Fitting a nanobody to the flagellar export chaperone FliS

How can a binder cover a helical surface where greasy side chains lie next to charged ones? Hydrocarbon tends to favor burial, while a charge shielded from water usually needs a partner. This site on FliS from Desulfurobacterium presents both kinds of chemistry. The structures and binding effects described here, however plausible, are computed predictions and have not been measured.

Target sequence: MVNPYLKMDVETASPIRQLVMLYEKAILCMEIAAKAVQENDVKTKINNILRAHDIVRVLNASLDMEKGGEIAKNLRSLYDFIEEALLKVNATDDVELLKRLIEIMSDLKSAWEELESRL

Starting nanobody: EVQLQESGGGLVQAGGSLRLSCAASGRTSRIKIMGWFRQAPGKEREFVAEIRLLIGLTYYADSVKGRFTISRDNAKNTVYLQMNSLKPEDTAVYYCAASYNGKGPTYYWGQGTQVTVSS

Structure prediction before any mutation:
């Protein structure tokens, strides 16, 4: 007897799909933080900015600088900026900067989704 | 709004090369993707190549892979299409296109530049 639900439960997401899921989580944290800034909820803001920051650090650390060429170099630069900017938002409550970071992350996410759909 | 100006078209022998340029002007800060389409007489406009401006990620139609290379110069708001190993079937009007990402596509089109490949 074939066990179809065991096969589905054991299979892991593709590398690109795993990447997209990290972006989704980071974006969600940034959106929650943006709302928390507007509501003066300092604890929620700090917790979610730090979670987003940790995710971006993982993305940055995962870059293959030897095989990734110009794309990896551009991503390194961008992740470095996002990490620094998240800490600045945490210190200054600059919600407009945070909204710009959400836009950047969303653009990157859609680029990976497009690549996934074309494979 | 956004204006796109193509240049570099012309007549070339089969096996030759051409480089197309597309300069964007006007409200360019929201452009996320630029690319090239082509249309032969009596045929539908078809996709050729695109580049995501933020990180340089590219995609090509199967018919041009390995022969055509899209690139960008973000400082000049310009993209290029290097066309090598040209074939008579590459004869078409080549259109530059620009679109926004994450807000639903808004396509801006150039006026087109003629490429003619003689045997």
């Amino acid at each position: 007897m074939v066990n179809p639900y065991l096969k589905m439960d054991v299979e892991t997401a593709s590398p690109i799909r795993q990447l997209v899921m990290l972006y989704e989580k980071a974006i969600l944290c940034m959106e929650i933080a943006a709302k928390a800034v507007q509501e003066n909820d300092v604890k929620t803001k700090i917790n979610n900015i730090l979670r987003a920051h940790d995710i971006v650090r993982v993305l940055n650390a995962s870059l293959d600088m030897e095989k990734g060429g110009e794309i990896a170099k551009n991503l390194r630069s961008l992740y470095d900026f996002i990490e620094e900017a998240l800490l600045k938002v945490n210190a200054t409550d600059d919600v407009e900067l945070l909204k710009r970071l959400i836009e950047i992350m969303s653009d990157l996410k859609s680029a990976w989704e497009e690549l996934e759909s074309r494979l | 709004e956004v204006q796109l100006q193509e240049s570099g078209g012309g007549l070339v022998q089969a096996g030759g090369s051409l480089r197309l340029s597309c300069a964007a002007s006007g409200r360019t800060s929201r452009i996320k993707i630029m690319g090239w389409f082509r249309q032969a007489p009596g045929k539908e406009r078809e996709f050729v190549a695109e580049i995501r401006l933020l990180i340089g990620l590219t995609y090509y139609a199967d018919s041009v892979k390995g022969r055509f290379t899209i690139s960008r110069d973000n400082a000049k708001n310009t993209v290029y299409l290097q066309m090598n190993s040209l074939k008579p079937e590459d004869t078409a009007v080549y259109y530059c296109a620009a679109s926004y990402n994450g807000k639903g596509p808004t396509y801006y089109w150039g006026q087109g530049t003629q490429v003619t490949v003689s045997s």

Numbering runs sequentially along each chain, without an antibody numbering scheme. Each step makes one or more swaps in the parent sequence, meaning the best binder so far, and is judged against it.

Initially, the binder's CDR2 loop makes most of the contacts. Its Leu54, Ile55 and Leu57 lie against the target's Ile71, Leu75, Leu78 and Leu108, while its Glu50, Arg52 and Tyr59 face the stretch from Asp107 to Arg118. From CDR1, Lys32 touches the target's Asp107.

1. Problem: What does E50N+G56K+L57F+Y59N do to the parent sequence? Solution: The predicted effect is strongly negative, and no reliable binding pose emerges. In the parent, Glu50 forms a salt bridge with the target's Arg118, Tyr59 rests against that arginine, and Gly56 and Leu57 sit by Ile71. Losing the charge pair or crowding Ile71 could each be responsible.

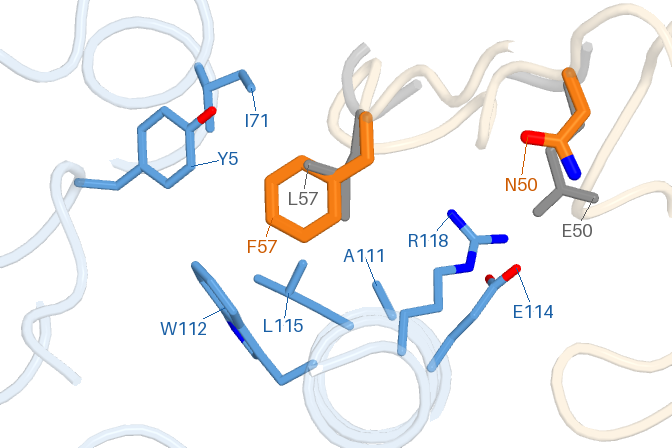
L57F and E50N near target Ile71, Trp112, Glu114 and Arg118, with old side chains gray, new ones orange and target residues blue. Here and below, any dashes link polar atoms that lie close in one sampled model; the text goes by what most predictions agree on, which may be fewer bonds.

2. Problem: How does R52K+L54V+I55L+L57R fare? Solution: It has a large negative predicted effect, leaving the complex uncertain. Each swap alters a contact, although the first three keep the general chemistry. Valine may fall short of the target's Leu78 and Leu108, and arginine brings a charge to where the binder's Leu57 met nonpolar Ile71.

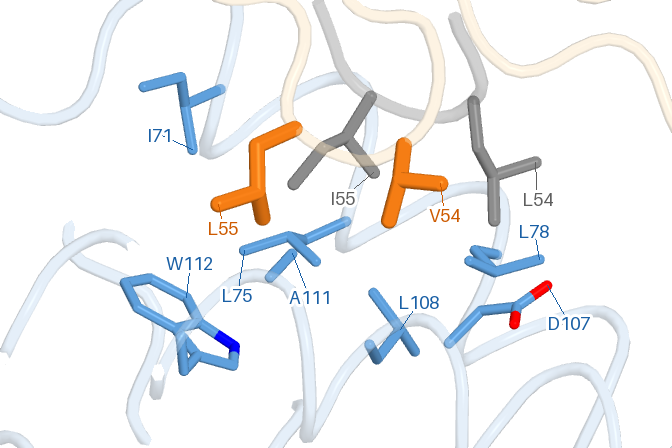
I55L and L54V beside target Leu75, Leu78 and Leu108.

3. Problem: What follows from Y59A alone? Solution: The predicted effect is negative, and the binder can no longer be placed with confidence. The parent's Tyr59 lies against the target's Arg118. An aromatic ring offers arginine a broad surface, which alanine's methyl group probably cannot replace.

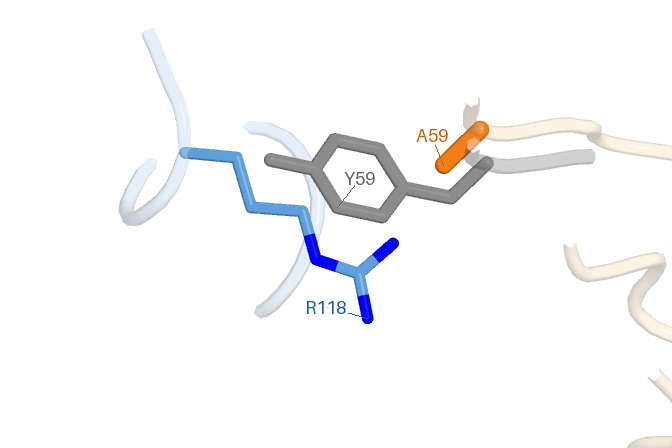
Y59A beside target Arg118.

4. Problem: Where does I33V+R52I+Y100L+N101R lead? Solution: To a negative predicted effect, with no dependable pose. Of these binder residues, only Arg52 has steady contacts: salt bridges to the target's Asp107 and Glu114, a hydrogen bond to Ser110 and packing against Ala111. Isoleucine cannot make the polar links, and the other swaps apparently fail to compensate.

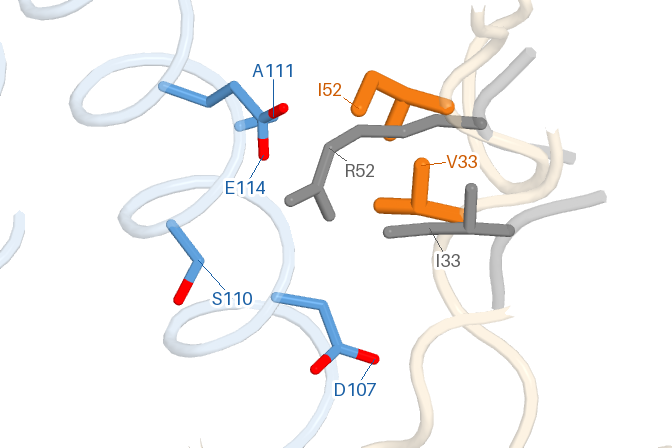
R52I and I33V with target Asp107, Ser110, Ala111 and Glu114.

5. Problem: What happens with L54D+I55Y+L57R+N101D? Solution: The predicted effect is strongly negative and the binding geometry unresolved. Three aliphatic CDR2 side chains become charged or bulky together. Aspartate at binder position 54 looks especially awkward, since it would face the target's leucines and the like charge of Asp107.

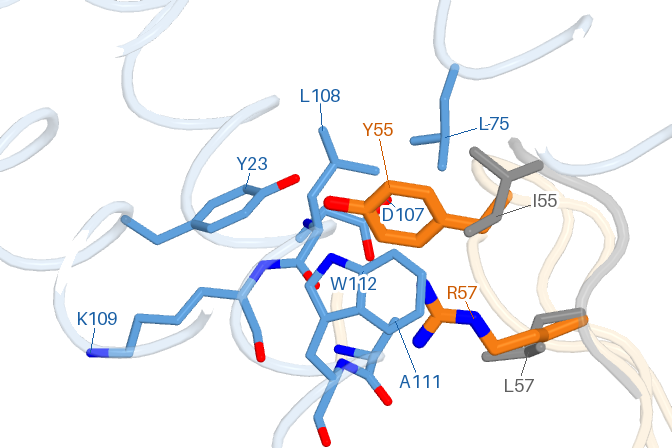
I55Y and L57R, overlaid on the parent's pose, near target Leu75, Leu108 and Trp112.

6. Problem: How does I33V+R52I+N101E+P105K compare with the parent? Solution: Its predicted effect is negative, again without a trustworthy pose. As in step 4, the binder gives up Arg52's links to the target's Asp107 and Glu114. The new charges in CDR3, at positions with no steady contact in the parent, do not appear to make up the loss.

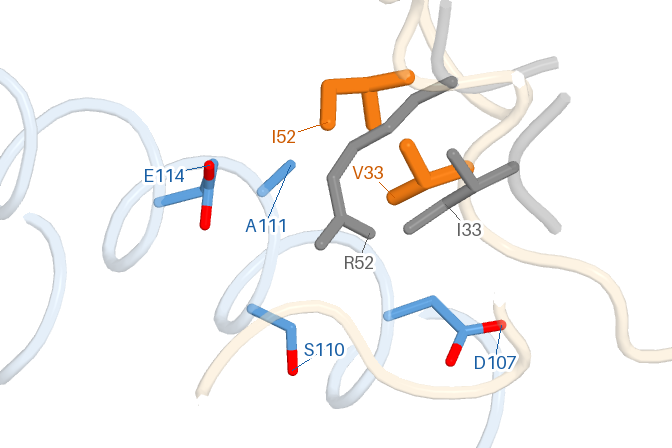
R52I and I33V near target Asp107 and Glu114.

7. Problem: What comes of R30G+R52V+I55T+G56I? Solution: A large negative effect is predicted, and the binder finds no convincing placement. Besides removing Arg52's salt bridges, this step puts a smaller, more polar threonine where Ile55 covered the target's Leu75 and Leu108. Disturbing both regions may be too much, though no swap can be singled out.

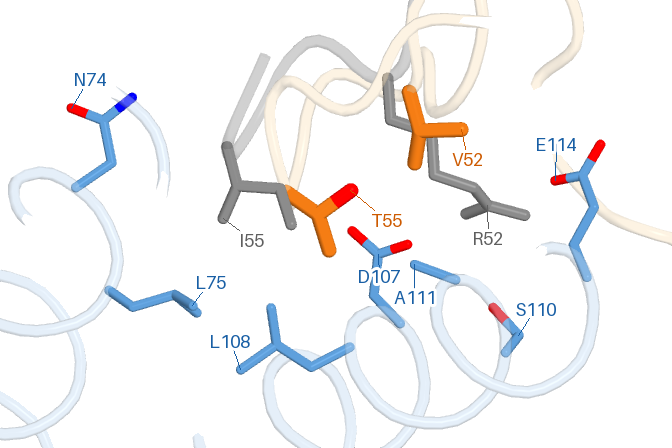
I55T and R52V, overlaid on the parent's pose, with target Leu75, Asp107, Leu108 and Glu114.

8. Problem: What does the single swap L54F do? Solution: The predicted effect is negative, and the pose becomes unreliable. The binder's Leu54 nestles against the target's Leu78, Asp107 and Leu108. Phenylalanine is also hydrophobic, so its larger, flatter shape is the likely difficulty.

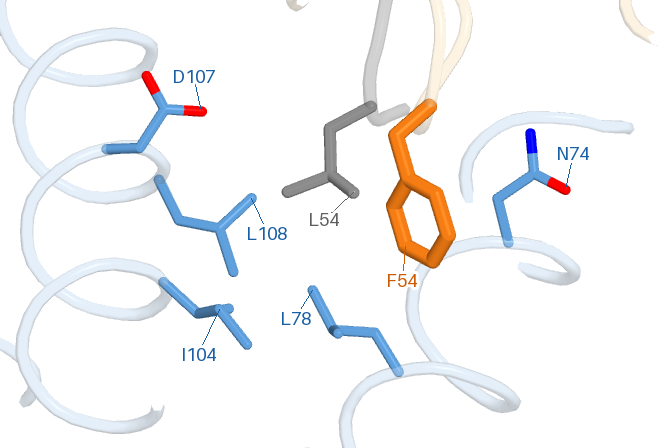
L54F among target Leu78, Ile104, Asp107 and Leu108.

9. Problem: And the single swap L57M? Solution: The predicted effect is positive, so this becomes the parent sequence. Where Leu57 touched the target's Ile71, Met57 lies against Trp112. Methionine's longer, flexible chain and polarizable sulfur plausibly suit that aromatic ring. Elsewhere, the binder's Lys32 gains a salt bridge with Asp107.

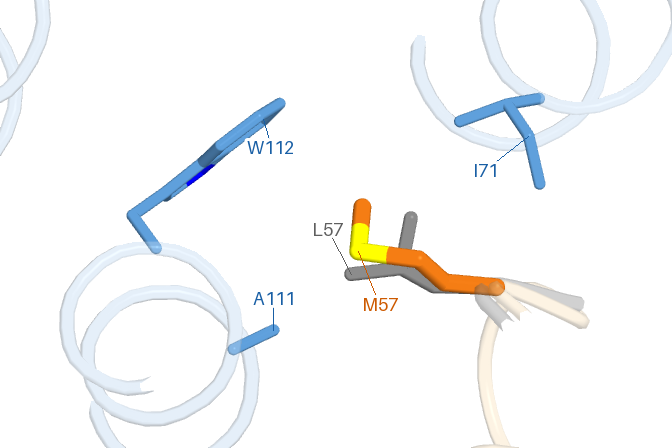
L57M near target Ile71, Ala111 and Trp112.

10. Problem: How does the new parent respond to R52P+I55R+G56S+N101D? Solution: The predicted effect is strongly negative, with no credible complex. Proline removes Arg52's polar contacts and may distort CDR2. Arginine at binder position 55 would meanwhile put a charge against the target's Leu75 and Leu108.

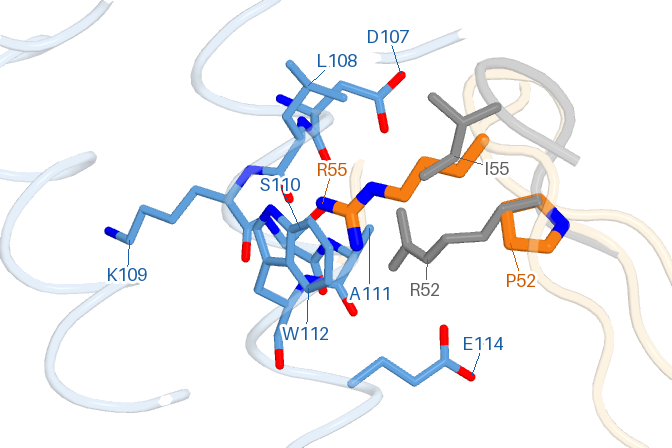
I55R and R52P, overlaid on the parent's pose, near target Asp107, Leu108 and Glu114.

11. Problem: What about R52I+Y100L+N101P+G104N? Solution: Here the predicted effect is large and negative, and the pose is uncertain. The binder loses Arg52's bonds to the target's Asp107, Ser110 and Glu114. The CDR3 swaps remove no steady contact, but adding proline and replacing glycine could restrict that loop's shape.

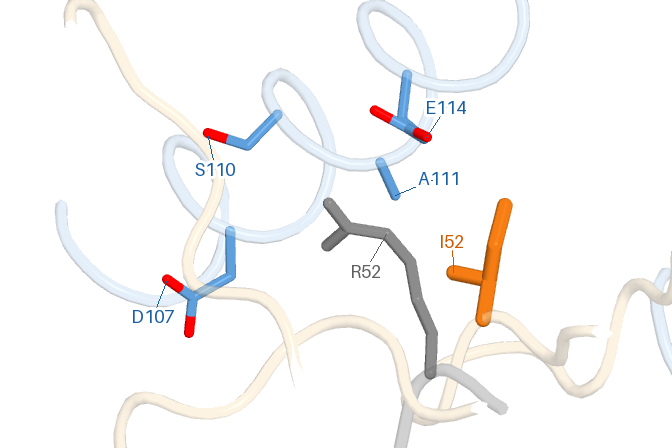
R52I facing target Asp107, Ser110, Ala111 and Glu114.

12. Problem: What results from S29D+I33V+R52I+N101G? Solution: A strongly negative predicted effect, with no well-defined placement. The binder's Ile33 only grazes the target's Glu114, and Ser29 and Asn101 make no lasting contact. The clearest suspect is the loss of Arg52's salt bridges with no positive charge added in exchange.

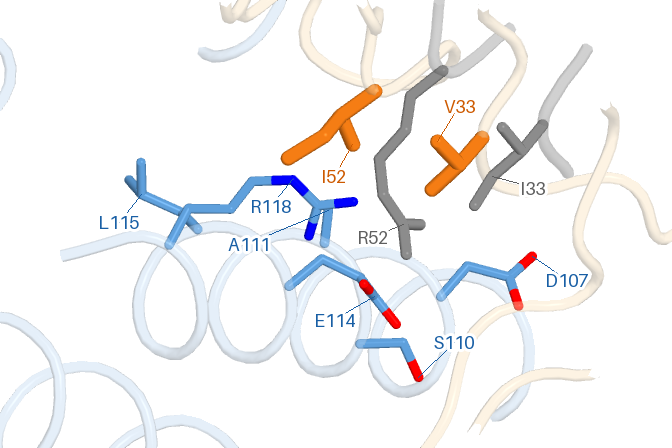
R52I and I33V near target Asp107, Glu114 and Arg118.

13. Problem: How does I33W+I55L+Y59T+N101T turn out? Solution: The predicted effect is strongly negative and the docking uncertain. In this parent, Tyr59 spans the target's Glu114, Leu115 and Arg118, a surface that threonine is probably too small to cover. Tryptophan at binder position 33 may also crowd the interface, while the contribution of I55L cannot be separated.

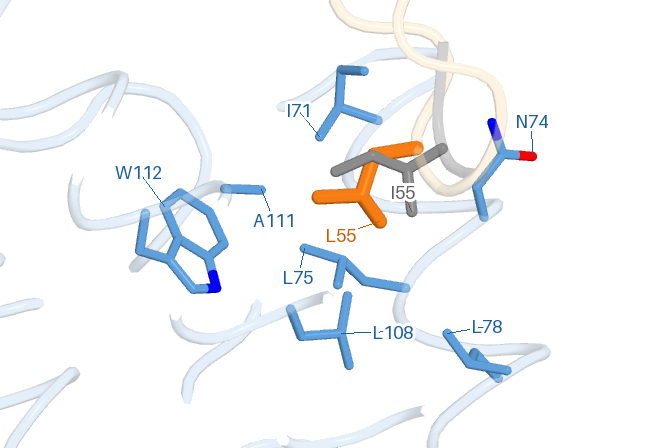
I55L near target Asn74, Leu75 and Leu108.

14. Problem: What does E50D+L54D+I55L+Y59G bring? Solution: It brings a large negative predicted effect and no reliable pose. The binder's Glu50 is shortened and Tyr59's ring removed, which could strip the target's Arg118 of both partners. As in step 5, an aspartate also replaces Leu54 beside the target's leucines.

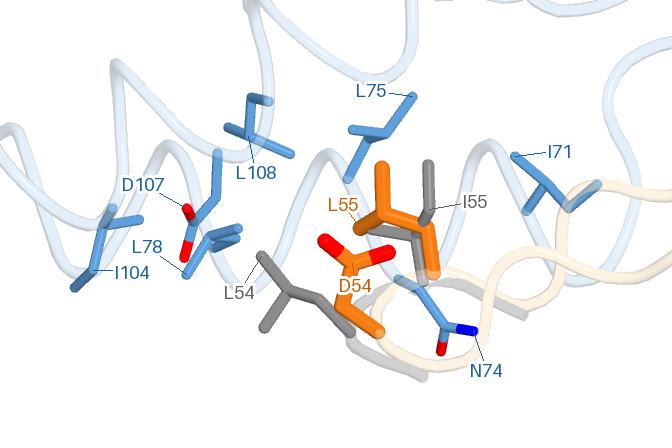
I55L and L54D beside target Leu75, Leu78, Asp107 and Leu108.

15. Problem: What happens with R52I+N101K+G102I+K103R? Solution: The predicted effect is positive, and all four swaps enter the parent sequence. Ile52 retains only the contact with the target's Ala111, but CDR3 now joins the interface. Its Ile102 lies against Asp107 and Ser110, and its Arg103 runs along Ser110 and Glu113 and forms a salt bridge with Glu114. Lys101 has no steady contact. The binder's Lys32 gains a bridge to the target's Glu103, while Leu54 loses touch with Asp107. CDR3 seems to take over Arg52's role, which could explain why R52I succeeds in this combination after failing in earlier ones.

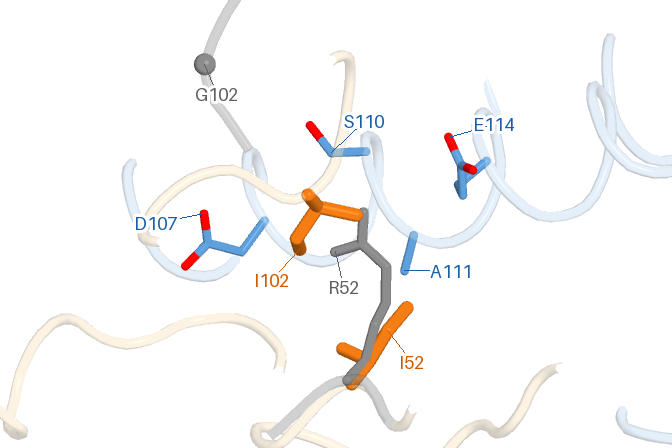
R52I and G102I with target Asp107, Ser110, Ala111 and Glu114.

16. Problem: What does R103S do on its own? Solution: Its predicted effect is negative. Serine merely brushes the target's Ser110, giving up the binder's packing along Glu113 and the salt bridge to Glu114. This isolated swap suggests that arginine's reach and charge matter here.

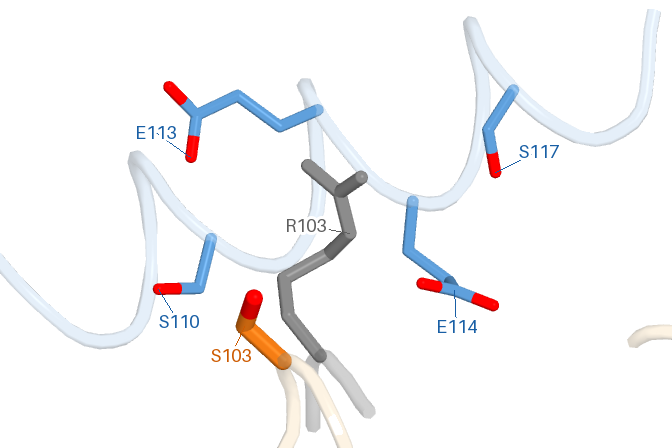
R103S near target Ser110, Glu113, Glu114 and Ser117.

17. Problem: How does L54Y+Y59E+I102M+R103Y fare? Solution: The predicted effect is strongly negative, and the complex is poorly defined. Tyrosine cannot reproduce Arg103's salt bridge with the target's Glu114, and glutamate at binder position 59 would approach that same acid. A ring at position 54 also recalls the apparent misfit of step 8.

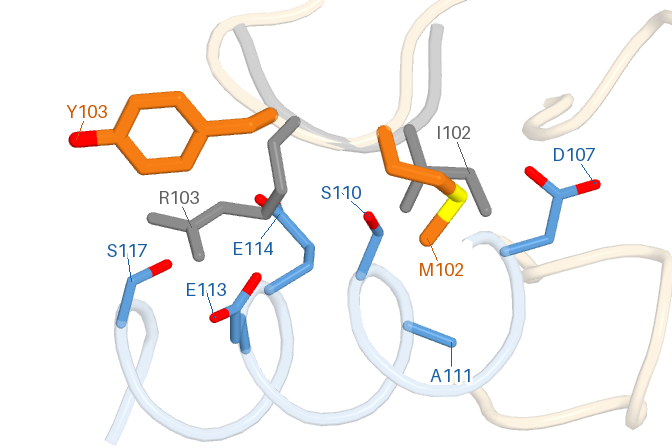
R103Y and I102M near target Asp107, Ser110, Glu113 and Glu114.

18. Problem: What is the effect of S29D+I33V+I55L+P105K? Solution: The predicted effect is positive, and these swaps are carried forward. Unlike the proline it replaces, Lys105 engages the target, forming a salt bridge with Glu114 despite the nearby like charge of Arg118. Leu55 preserves the backbone hydrogen bond to Asn74 and the packing against Leu75 and Leu108, while Asp29 and Val33 make no steady contact. The binder's Ile52 also reaches Glu114, and Leu54 regains Asp107. The new bridge is a plausible cause, but it is not tested alone.

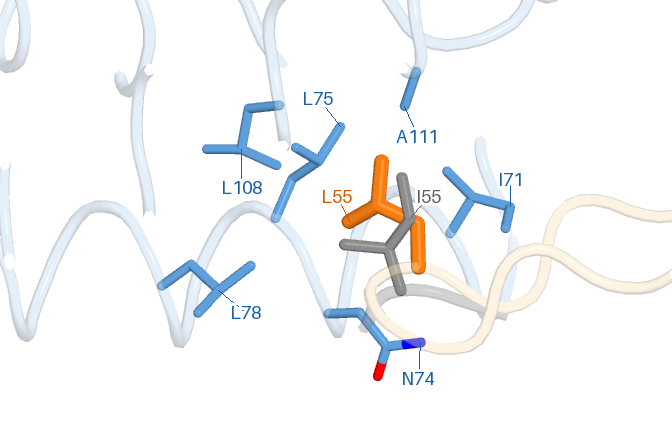
I55L among target Asn74, Leu75, Leu78 and Leu108.

The best design is the product of step 18, combining S29D+I33V+R52I+I55L+L57M+N101K+G102I+K103R+P105K. It is predicted to be far better than the start, with a confidently modelled interface.

Final nanobody: EVQLQESGGGLVQAGGSLRLSCAASGRTDRIKVMGWFRQAPGKEREFVAEIILLLGMTYYADSVKGRFTISRDNAKNTVYLQMNSLKPEDTAVYYCAASYKIRGKTYYWGQGTQVTVSS

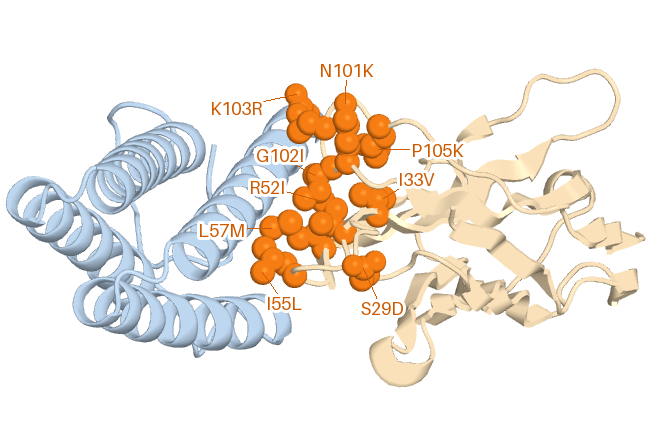
The whole final complex, with the target pale blue, the binder pale orange and side chains that differ from the start as orange spheres.

What, then, does this target want? At its hydrophobic patch, the predictions favor nonpolar, nonaromatic side chains in CDR2. Leucine at binder position 54 meets the target's Leu78 and Leu108, leucine or isoleucine at 55 covers Leu75 and Leu108, and methionine at 57 lies against Ile71, Ala111 and Trp112.

Along the target's acidic stretch, they favor positive partners: the binder's Lys32 for Asp107, and its Arg103 and Lys105 for Glu114. Arg103 also hydrogen bonds to Ser117 in the final model. Isoleucines at binder positions 52 and 102 pack around the target's Ala111, while Glu50 and the ring of Tyr59 attend to Arg118.

The predictions disfavor a ring at binder position 54, small side chains at 59 or 103, and removing Arg52 without supplying other contacts to the acidic stretch. Charges at positions 54 to 57 also look unpromising, although they appear only alongside other swaps.